# Designing a nanobody against a bacterial SnoaL-like protein

The target is a bacterial SnoaL-like domain-containing protein, possibly just one domain of it. Its binding site combines a helical stretch, several strands and nearby loops, with many hydrophobic side chains and some polar ones.

Target sequence: MSTEQLMQRFAAALETDISILKELCSENCKLWHSNDNVWMEQRPALEAFMVAQQAGMIPKFDEVRTMATANGFLAQTSLTMPKIGKIHALQLMTVKDGRISSIEEYIGPEMDLAARLAEA

Starting nanobody: QVQLQESGGGLVQPGGSLRLSCAASGRTLSDSAGSWFRQAPGKEREFVAVAHADGDKKFYADSVQGRFTVSRDDAKNTVYLQMNSLKPEDTAVYYCAILRWPYFYHFKLYWGQGTQVTVSA

Predicted complex (target, then binder):
């Protein structure tokens, strides 16, 4: 599968059916999050995401953009989570043999920097 | 760690009613979504209903809409599923599932042991 096809199907999966990632990702795909600096198996995280999406718990994304890179692609996403607020994320996908082999997620909560500076 | 215990399953005739309960221990449910899934023999597990953490949002599978009602009692740390107008096709093991949102894209999923519901004449 070409990187452009992977990008298009990845973006569609986020909005509608994340189970498509079973086809797009290698069986040993690894997942990393900036907020805890931990690598984990992607498949268990994918299963939890599938359950959450099936249960209607995933809000609509405010924005989804993708861009090809030398070794795969990245996705830039934003959404608003209950109790947590708005989150901006960047997911860096490494592609090997036509499949996603790793996903690195950089997660940033939105904050009002002007308000924080005024508290100082 | 969350531990979930379902109860209220059993054998019922078509048209009957059952109320399932899922008692949680180890953590409060106030920041979690409480949900129900079911698995019939030879079939994949399917979504039934969810009560979201924000209290008023509930969502149902089309096959149970209008017959089942999900609810929660945060003081008792319990999720309920009221099942009315039961049909033979509702026969399944029913699982409680609790979904927590500690991180974006990093859900924490807890499952109960399951309770059998059998609808037959």
């Amino acid at each position: 599968m070409s990187t452009e096809q992977l990008m298009q199907r990845f973006a569609a999966a986020l909005e509608t059916d994340i189970s498509i990632l079973k086809e797009l990702c290698s069986e040993n795909c690894k997942l990393w999050h900036s907020n805890d600096n931990v690598w984990m198996e992607q498949r268990p995280a994918l299963e939890a995401f599938m359950v959450a999406q099936q249960a209607g718990m995933i809000p609509k994304f405010d924005e989804v953009r993708t861009m090809a890179t030398a070794n795969g692609f990245l996705a830039q996403t934003s959404l608003t989570m209950p109790k947590i607020g708005k989150i901006h994320a960047l997911q860096l996908m490494t592609v090997k043999d036509g499949r996603i082999s790793s996903i690195e997620e950089y997660i940033g909560p939105e904050m009002d920097l002007a308000a924080r500076l005024a508290e100082a | 760690q969350v531990q979930l215990q379902e109860s209220g399953g059993g054998l019922v005739q078509p048209g009957g009613s059952l109320r399932l309960s899922c008692a949680a221990s180890g953590r409060t449910l106030s920041d979690s979504a409480g949900s129900w899934f079911r698995q019939a023999p030879g079939k994949e597990r399917e979504f039934v209903a969810v009560a979201h953490a924000d209290g008023d949002k509930k969502f149902y599978a089309d096959s149970v809409q209008g017959r089942f009602t999900v609810s929660r009692d945060d003081a008792k740390n319990t999720v309920y599923l009221q099942m009315n107008s039961l049909k033979p096709e509702d026969t399944a093991v029913y699982y409680c599932a609790i979904l927590r949102w500690p991180y974006f894209y990093h859900f924490k999923l807890y499952w109960g042991q399951g309770t059998q519901v059998t609808v037959s004449a």

Residues are numbered sequentially along each chain, not by an antibody scheme. All structures and binding effects here were computed, and experiments would be needed to confirm them.

## 1. Y105→M and F107→M

Replacing CDR3's Y105 and F107 with methionine left predicted binding about level with the start. Both rings had touched target F49, and neither methionine did. New contacts elsewhere, including binder Y103 with target I107, may have compensated.

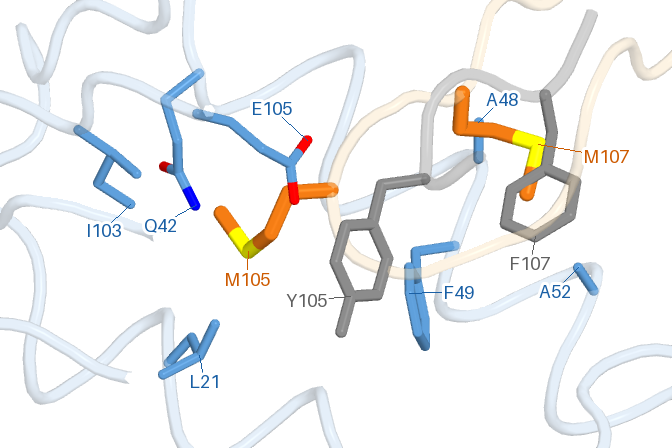
Y105→M and F107→M near target A48, F49, A52 and E105, with old side chains gray, new ones orange and target residues blue. These views use one predicted model apiece and draw its polar contacts as dashes; the text goes by what most predictions agree on, which may be fewer bonds.

## 2. Y105→W

The calculation had no real preference between Y105→W and the start. The larger ring kept target F49 and E105, reached L14 and hydrogen-bonded to E105, while binder W111 lost target V51. The added contacts brought no evident gain.

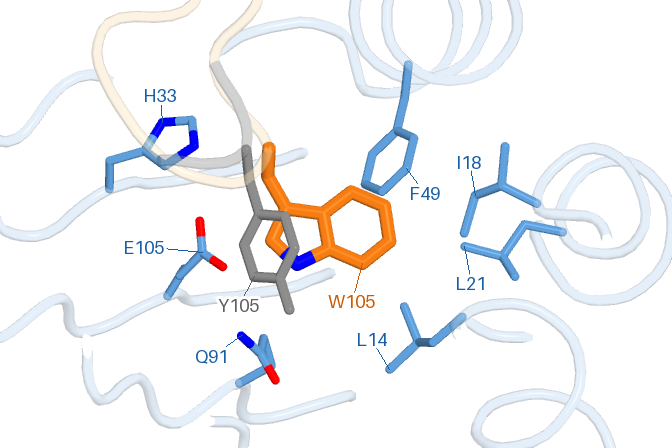
Y105→W with target L14, F49 and E105.

## 3. S30→V and W101→F

Together, S30→V in CDR1 and W101→F in CDR3 made little predicted difference. Position 30 had no lasting target contact either way. The smaller ring at 101 kept target M57 but lost I58 and M81, suggesting that the tryptophan's reach was dispensable.

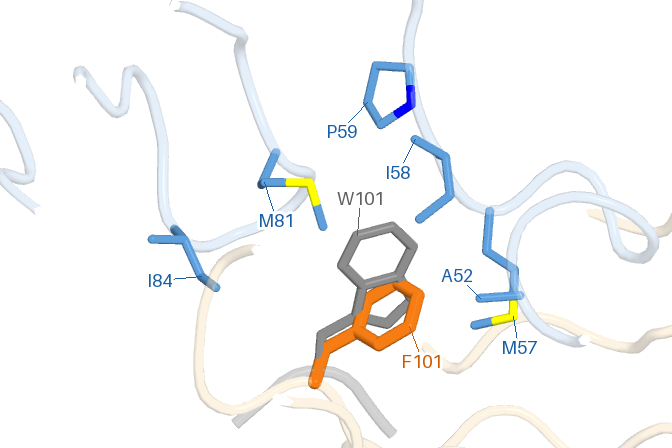
W101→F with target M57, I58 and M81.

## 4. S30→Q

S30→Q was neither favored nor disfavored by the calculation. Like serine, glutamine found no steady partner on the target, so the starting design remained the running best.

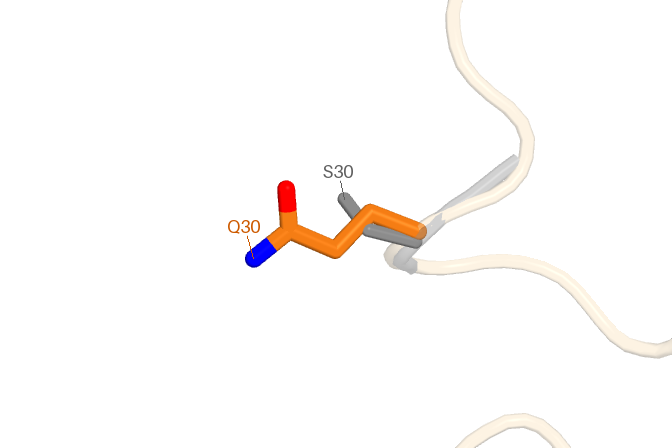
S30→Q, with the old binder laid onto the new pose and no target residue close enough to draw.

## 5. F107→K

F107→K was predicted to bind about as well as the start. The phenylalanine had rested against target A48, F49, A52 and I58. In a shifted pose, lysine instead touched target M40 and formed a salt bridge with D36, apparently trading hydrophobic packing for a charge pair.

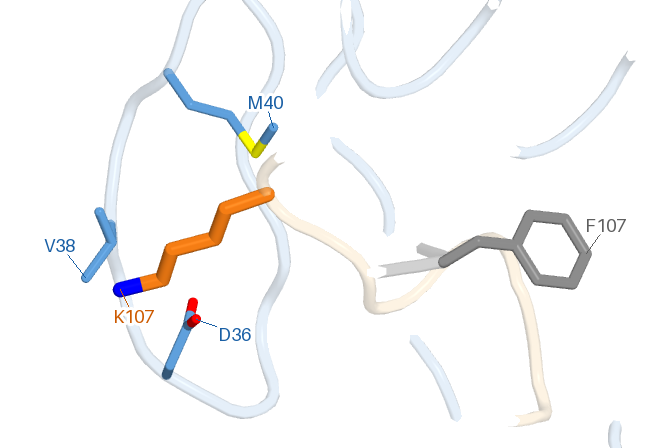
F107→K with target D36, V38 and M40, the old binder laid onto the new pose.

## 6. S30→I and L109→Y

The variant combining S30→I with CDR3's L109→Y was a poorer predicted binder. It could not be placed reliably, so its contacts are unknown. Leucine had sat against target A48 and V51, where tyrosine might be too bulky, though neither change was tested alone.

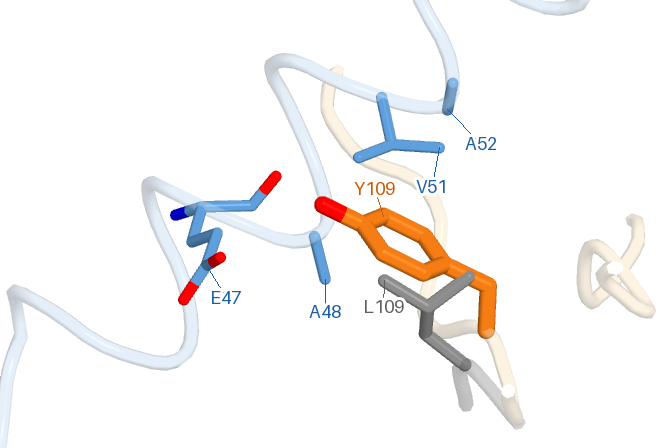
L109→Y near target E47, A48, V51 and A52, the variant laid onto the earlier design's pose.

## 7. W101→R

W101→R was predicted to bind more tightly and became the running best. Tryptophan had lain against target M57, I58 and M81, whereas arginine only grazed M57, M81 and I84. Its neighbors gained, however: binder Y103 met target N35, F104 met target P109, and Y105 met target M81, although binder F107 lost target A48. A flexible side chain may have let the loop settle better.

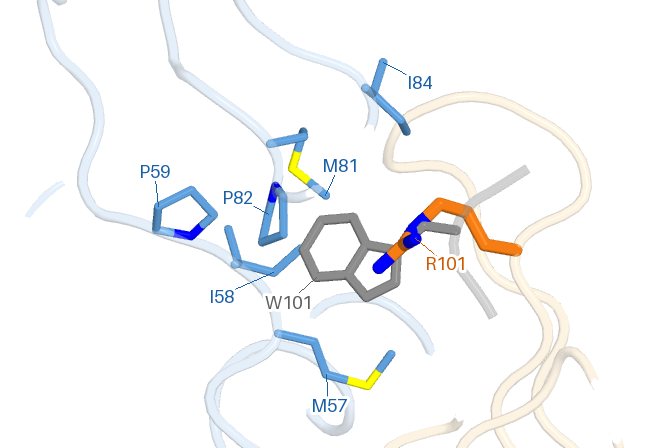
W101→R with target M57, I58, M81 and I84.

## 8. K57→T

K57→T in CDR2 was favored by the calculation and was carried forward alongside R101. Neither side chain made steady target contact, so the contacts do not explain the gain. One possibility is that losing a positive charge eased repulsion from nearby target K83.

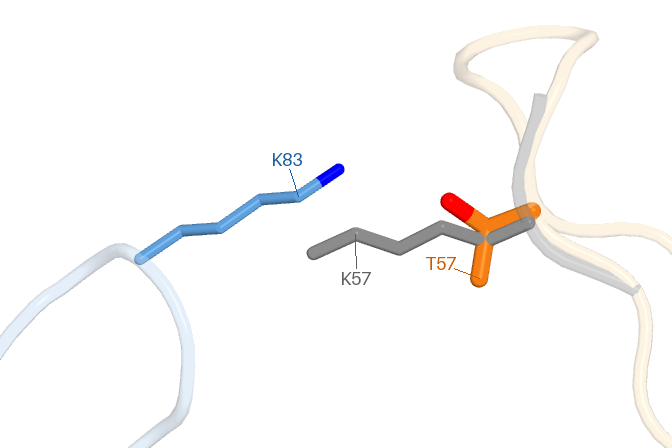
K57→T near target K83, with the old binder laid onto the new pose.

## 9. Y103→F

Y103→F in CDR3 left predicted binding essentially unchanged from the running best. Without its hydroxyl, the ring exchanged target N35 and I107 for H33, and binder F104 picked up target G108. The hydroxyl seemed optional.

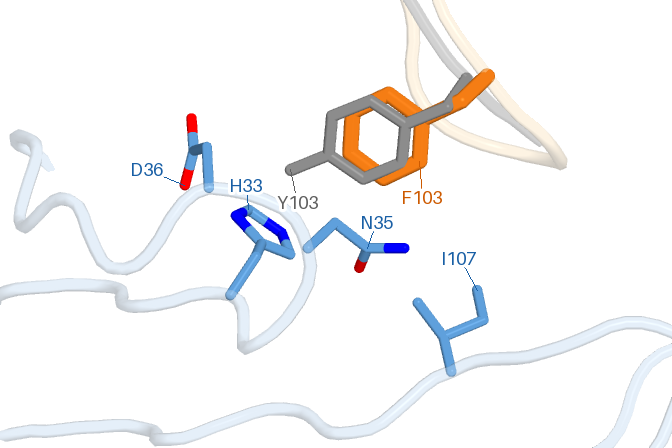
Y103→F with target H33, N35, D36 and I107.

## 10. K108→F

The calculation was indifferent to K108→F. Although it lies in CDR3, neither lysine nor phenylalanine engaged the target consistently, leaving the new ring with no apparent use.

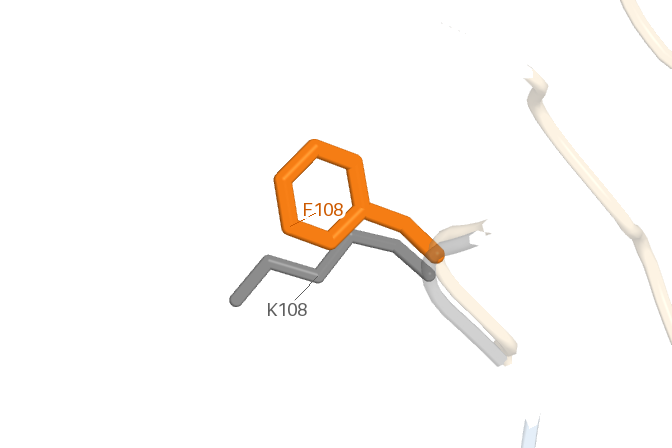
K108→F, with no target residue close enough to draw.

## 11. R101→G and Y103→F

Pairing R101→G with Y103→F gave a much poorer predicted binder. Arginine had been touching target I84, while glycine only brushed M81. The pose shifted, F103 kept just a faint contact with target N35, and binder F104 lost target I84, I107 and P109 while gaining F61. Since Y103→F alone was neutral, the glycine or the combination was probably responsible, perhaps by loosening the loop.

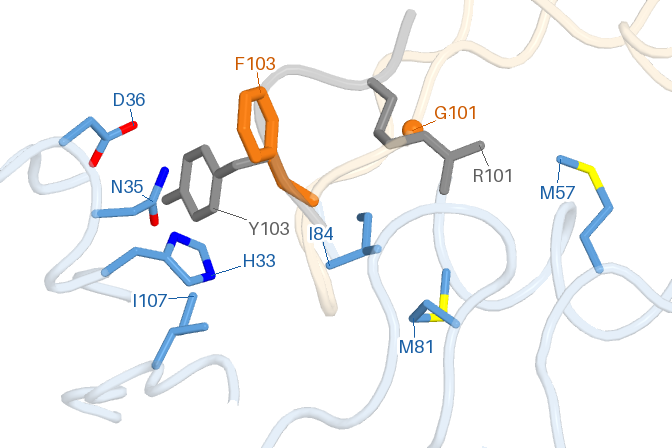
R101→G and Y103→F with target N35, M81, I84 and I107.

## 12. D54→Q and F107→V

With D54→Q in CDR2 and F107→V, the nanobody was predicted to bind far more weakly. Binder D54's salt bridge with target K83 gave way to a hydrogen bond from neutral glutamine. Valine touched target A48 and A52 but missed M57 and I58, which phenylalanine had reached. Either loss could have mattered, although longer replacements at 107 had been tolerated in the starting design.

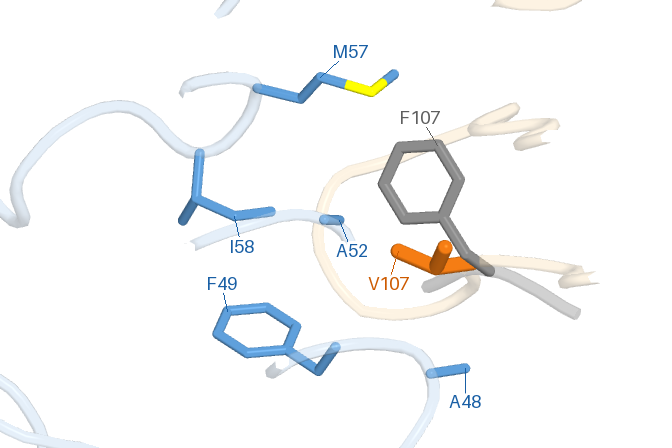
F107→V with target A48, A52, M57 and I58.

## 13. Y103→R and Y105→W

Y103→R with Y105→W was strongly disfavored by the calculation. Arginine left target N35 and I107 for a salt bridge with D36. Tryptophan touched target H33 and I107 but lost I58, M81 and tyrosine's hydrogen bond to E105. Binder H106 also lost its hydrogen bond to target H33. Y105→W had been neutral in the starting design, but the loop's contacts had since changed, so either change could be responsible.

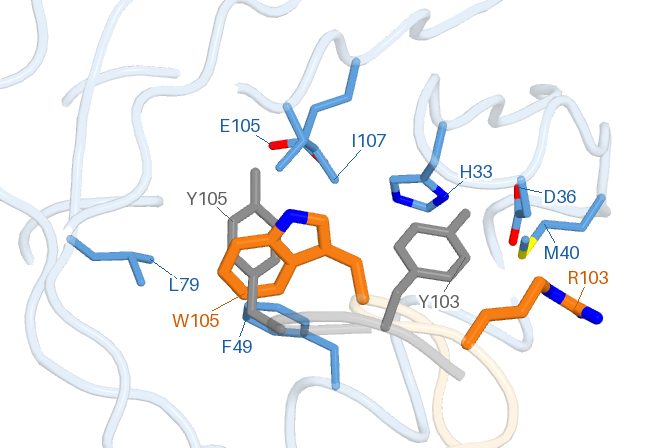
Y103→R and Y105→W with target H33, D36, F49, E105 and I107.

## 14. H52→I and Y103→N

Combining CDR2's H52→I with Y103→N produced a far poorer predicted binder. Isoleucine kept histidine's contact with target M57. Asparagine kept target N35 and hydrogen-bonded to D36 but lost I107, while binder Y105 lost target M81. The missing ring at 103 may have hurt, though its effect cannot be separated from that of H52→I.

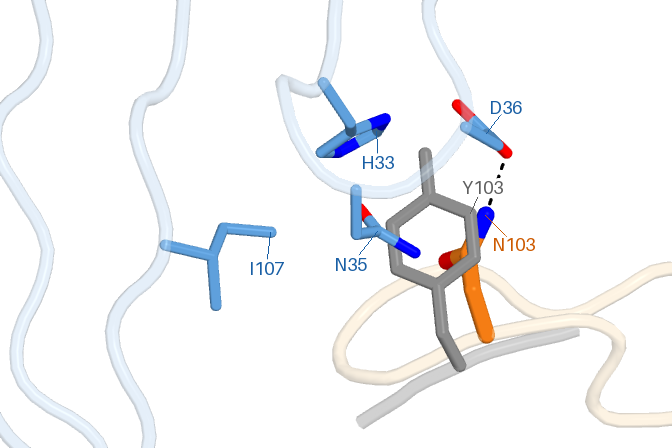
Y103→N with target H33, N35, D36 and I107.

## 15. L29→I and F59→N

L29→I in CDR1 with F59→N in CDR2 gave a better predicted binder, and both joined the running best. Neither original residue had steady target contact, and isoleucine made none. Asparagine lightly brushed target A55 and G56, while binder R101 lost target I84. These small differences do not explain the gain or show which change produced it.

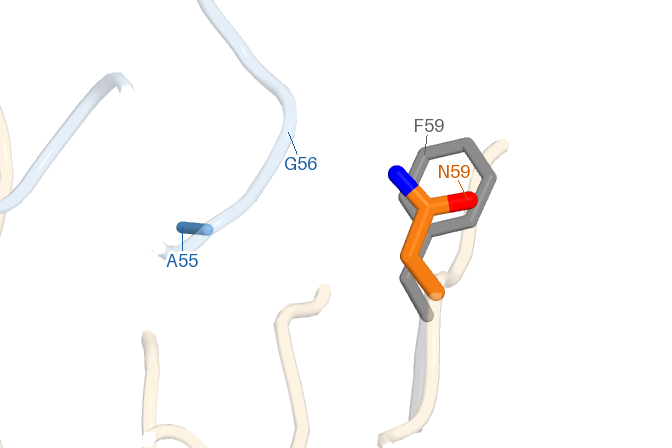
F59→N with target A55 and G56.

## 16. A53→P

A53→P in CDR2 was predicted to bind much like the running best. Neither residue held a target contact, and the loop apparently accommodated proline's restricted backbone without benefit.

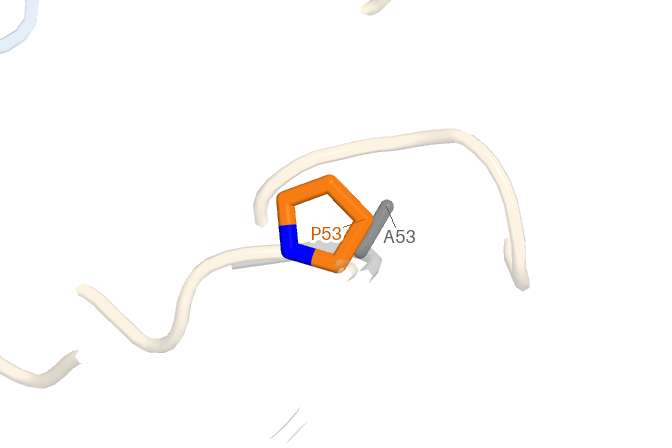
A53→P, with no target residue close enough to draw.

## 17. A33→L

A33→L in CDR1 was predicted to bind more weakly. Both side chains touched target M57, so the larger one gained no new partner. It may have crowded a spot that alanine already filled.

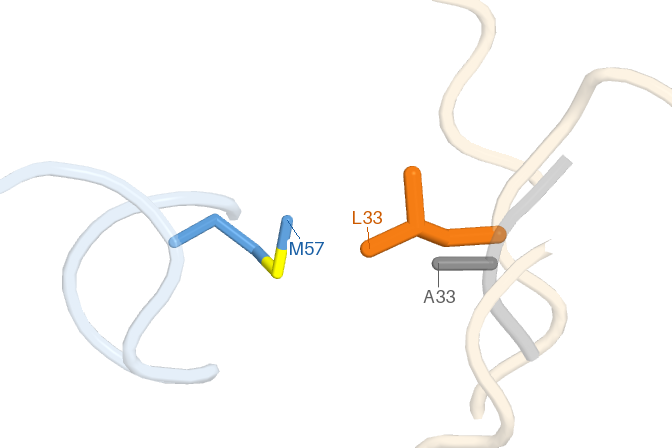
A33→L with target M57.

## The final design

The best design overall came from variant 15 and carried L29→I, K57→T, F59→N and W101→R. It was predicted to bind far more tightly than the start, with moderate confidence in the modelled interface.

Final nanobody: QVQLQESGGGLVQPGGSLRLSCAASGRTISDSAGSWFRQAPGKEREFVAVAHADGDTKNYADSVQGRFTVSRDDAKNTVYLQMNSLKPEDTAVYYCAILRRPYFYHFKLYWGQGTQVTVSA

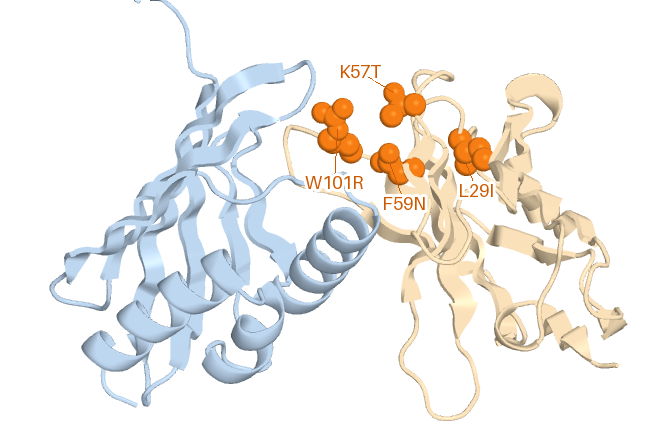
The final complex, with the target pale blue, the binder pale orange and side chains that differ from the start shown as orange spheres.

## What this target wants

The predictions favor an interface led by aromatic CDR3 side chains. Binder F104 covers target I84, I87, I107 and P109. Binder Y105 lies among target F49, I58, L79 and M81 and hydrogen-bonds to E105, while binder H106 hydrogen-bonds to target H33 and E105. Binder F107 meets target A52, M57 and I58, and either tyrosine or phenylalanine suits binder position 103.

Around this core, hydrophobic binder residues F37, F47, V50, L99, L109 and W111 cover the target's helical stretch from E47 to A55, and binder D54 pairs with target K83. The calculation preferred arginine to tryptophan at binder 101, threonine to lysine at 57, and a small alanine at 33.

The predictions argue against extra bulk at binder 33 and, probably, glycine at 101. Removing the ring at 103, the charge at 54 or the reach of 107 also looks risky, as does enlarging 109, though that evidence came from paired changes. New polar bonds to target D36 never came with a predicted gain.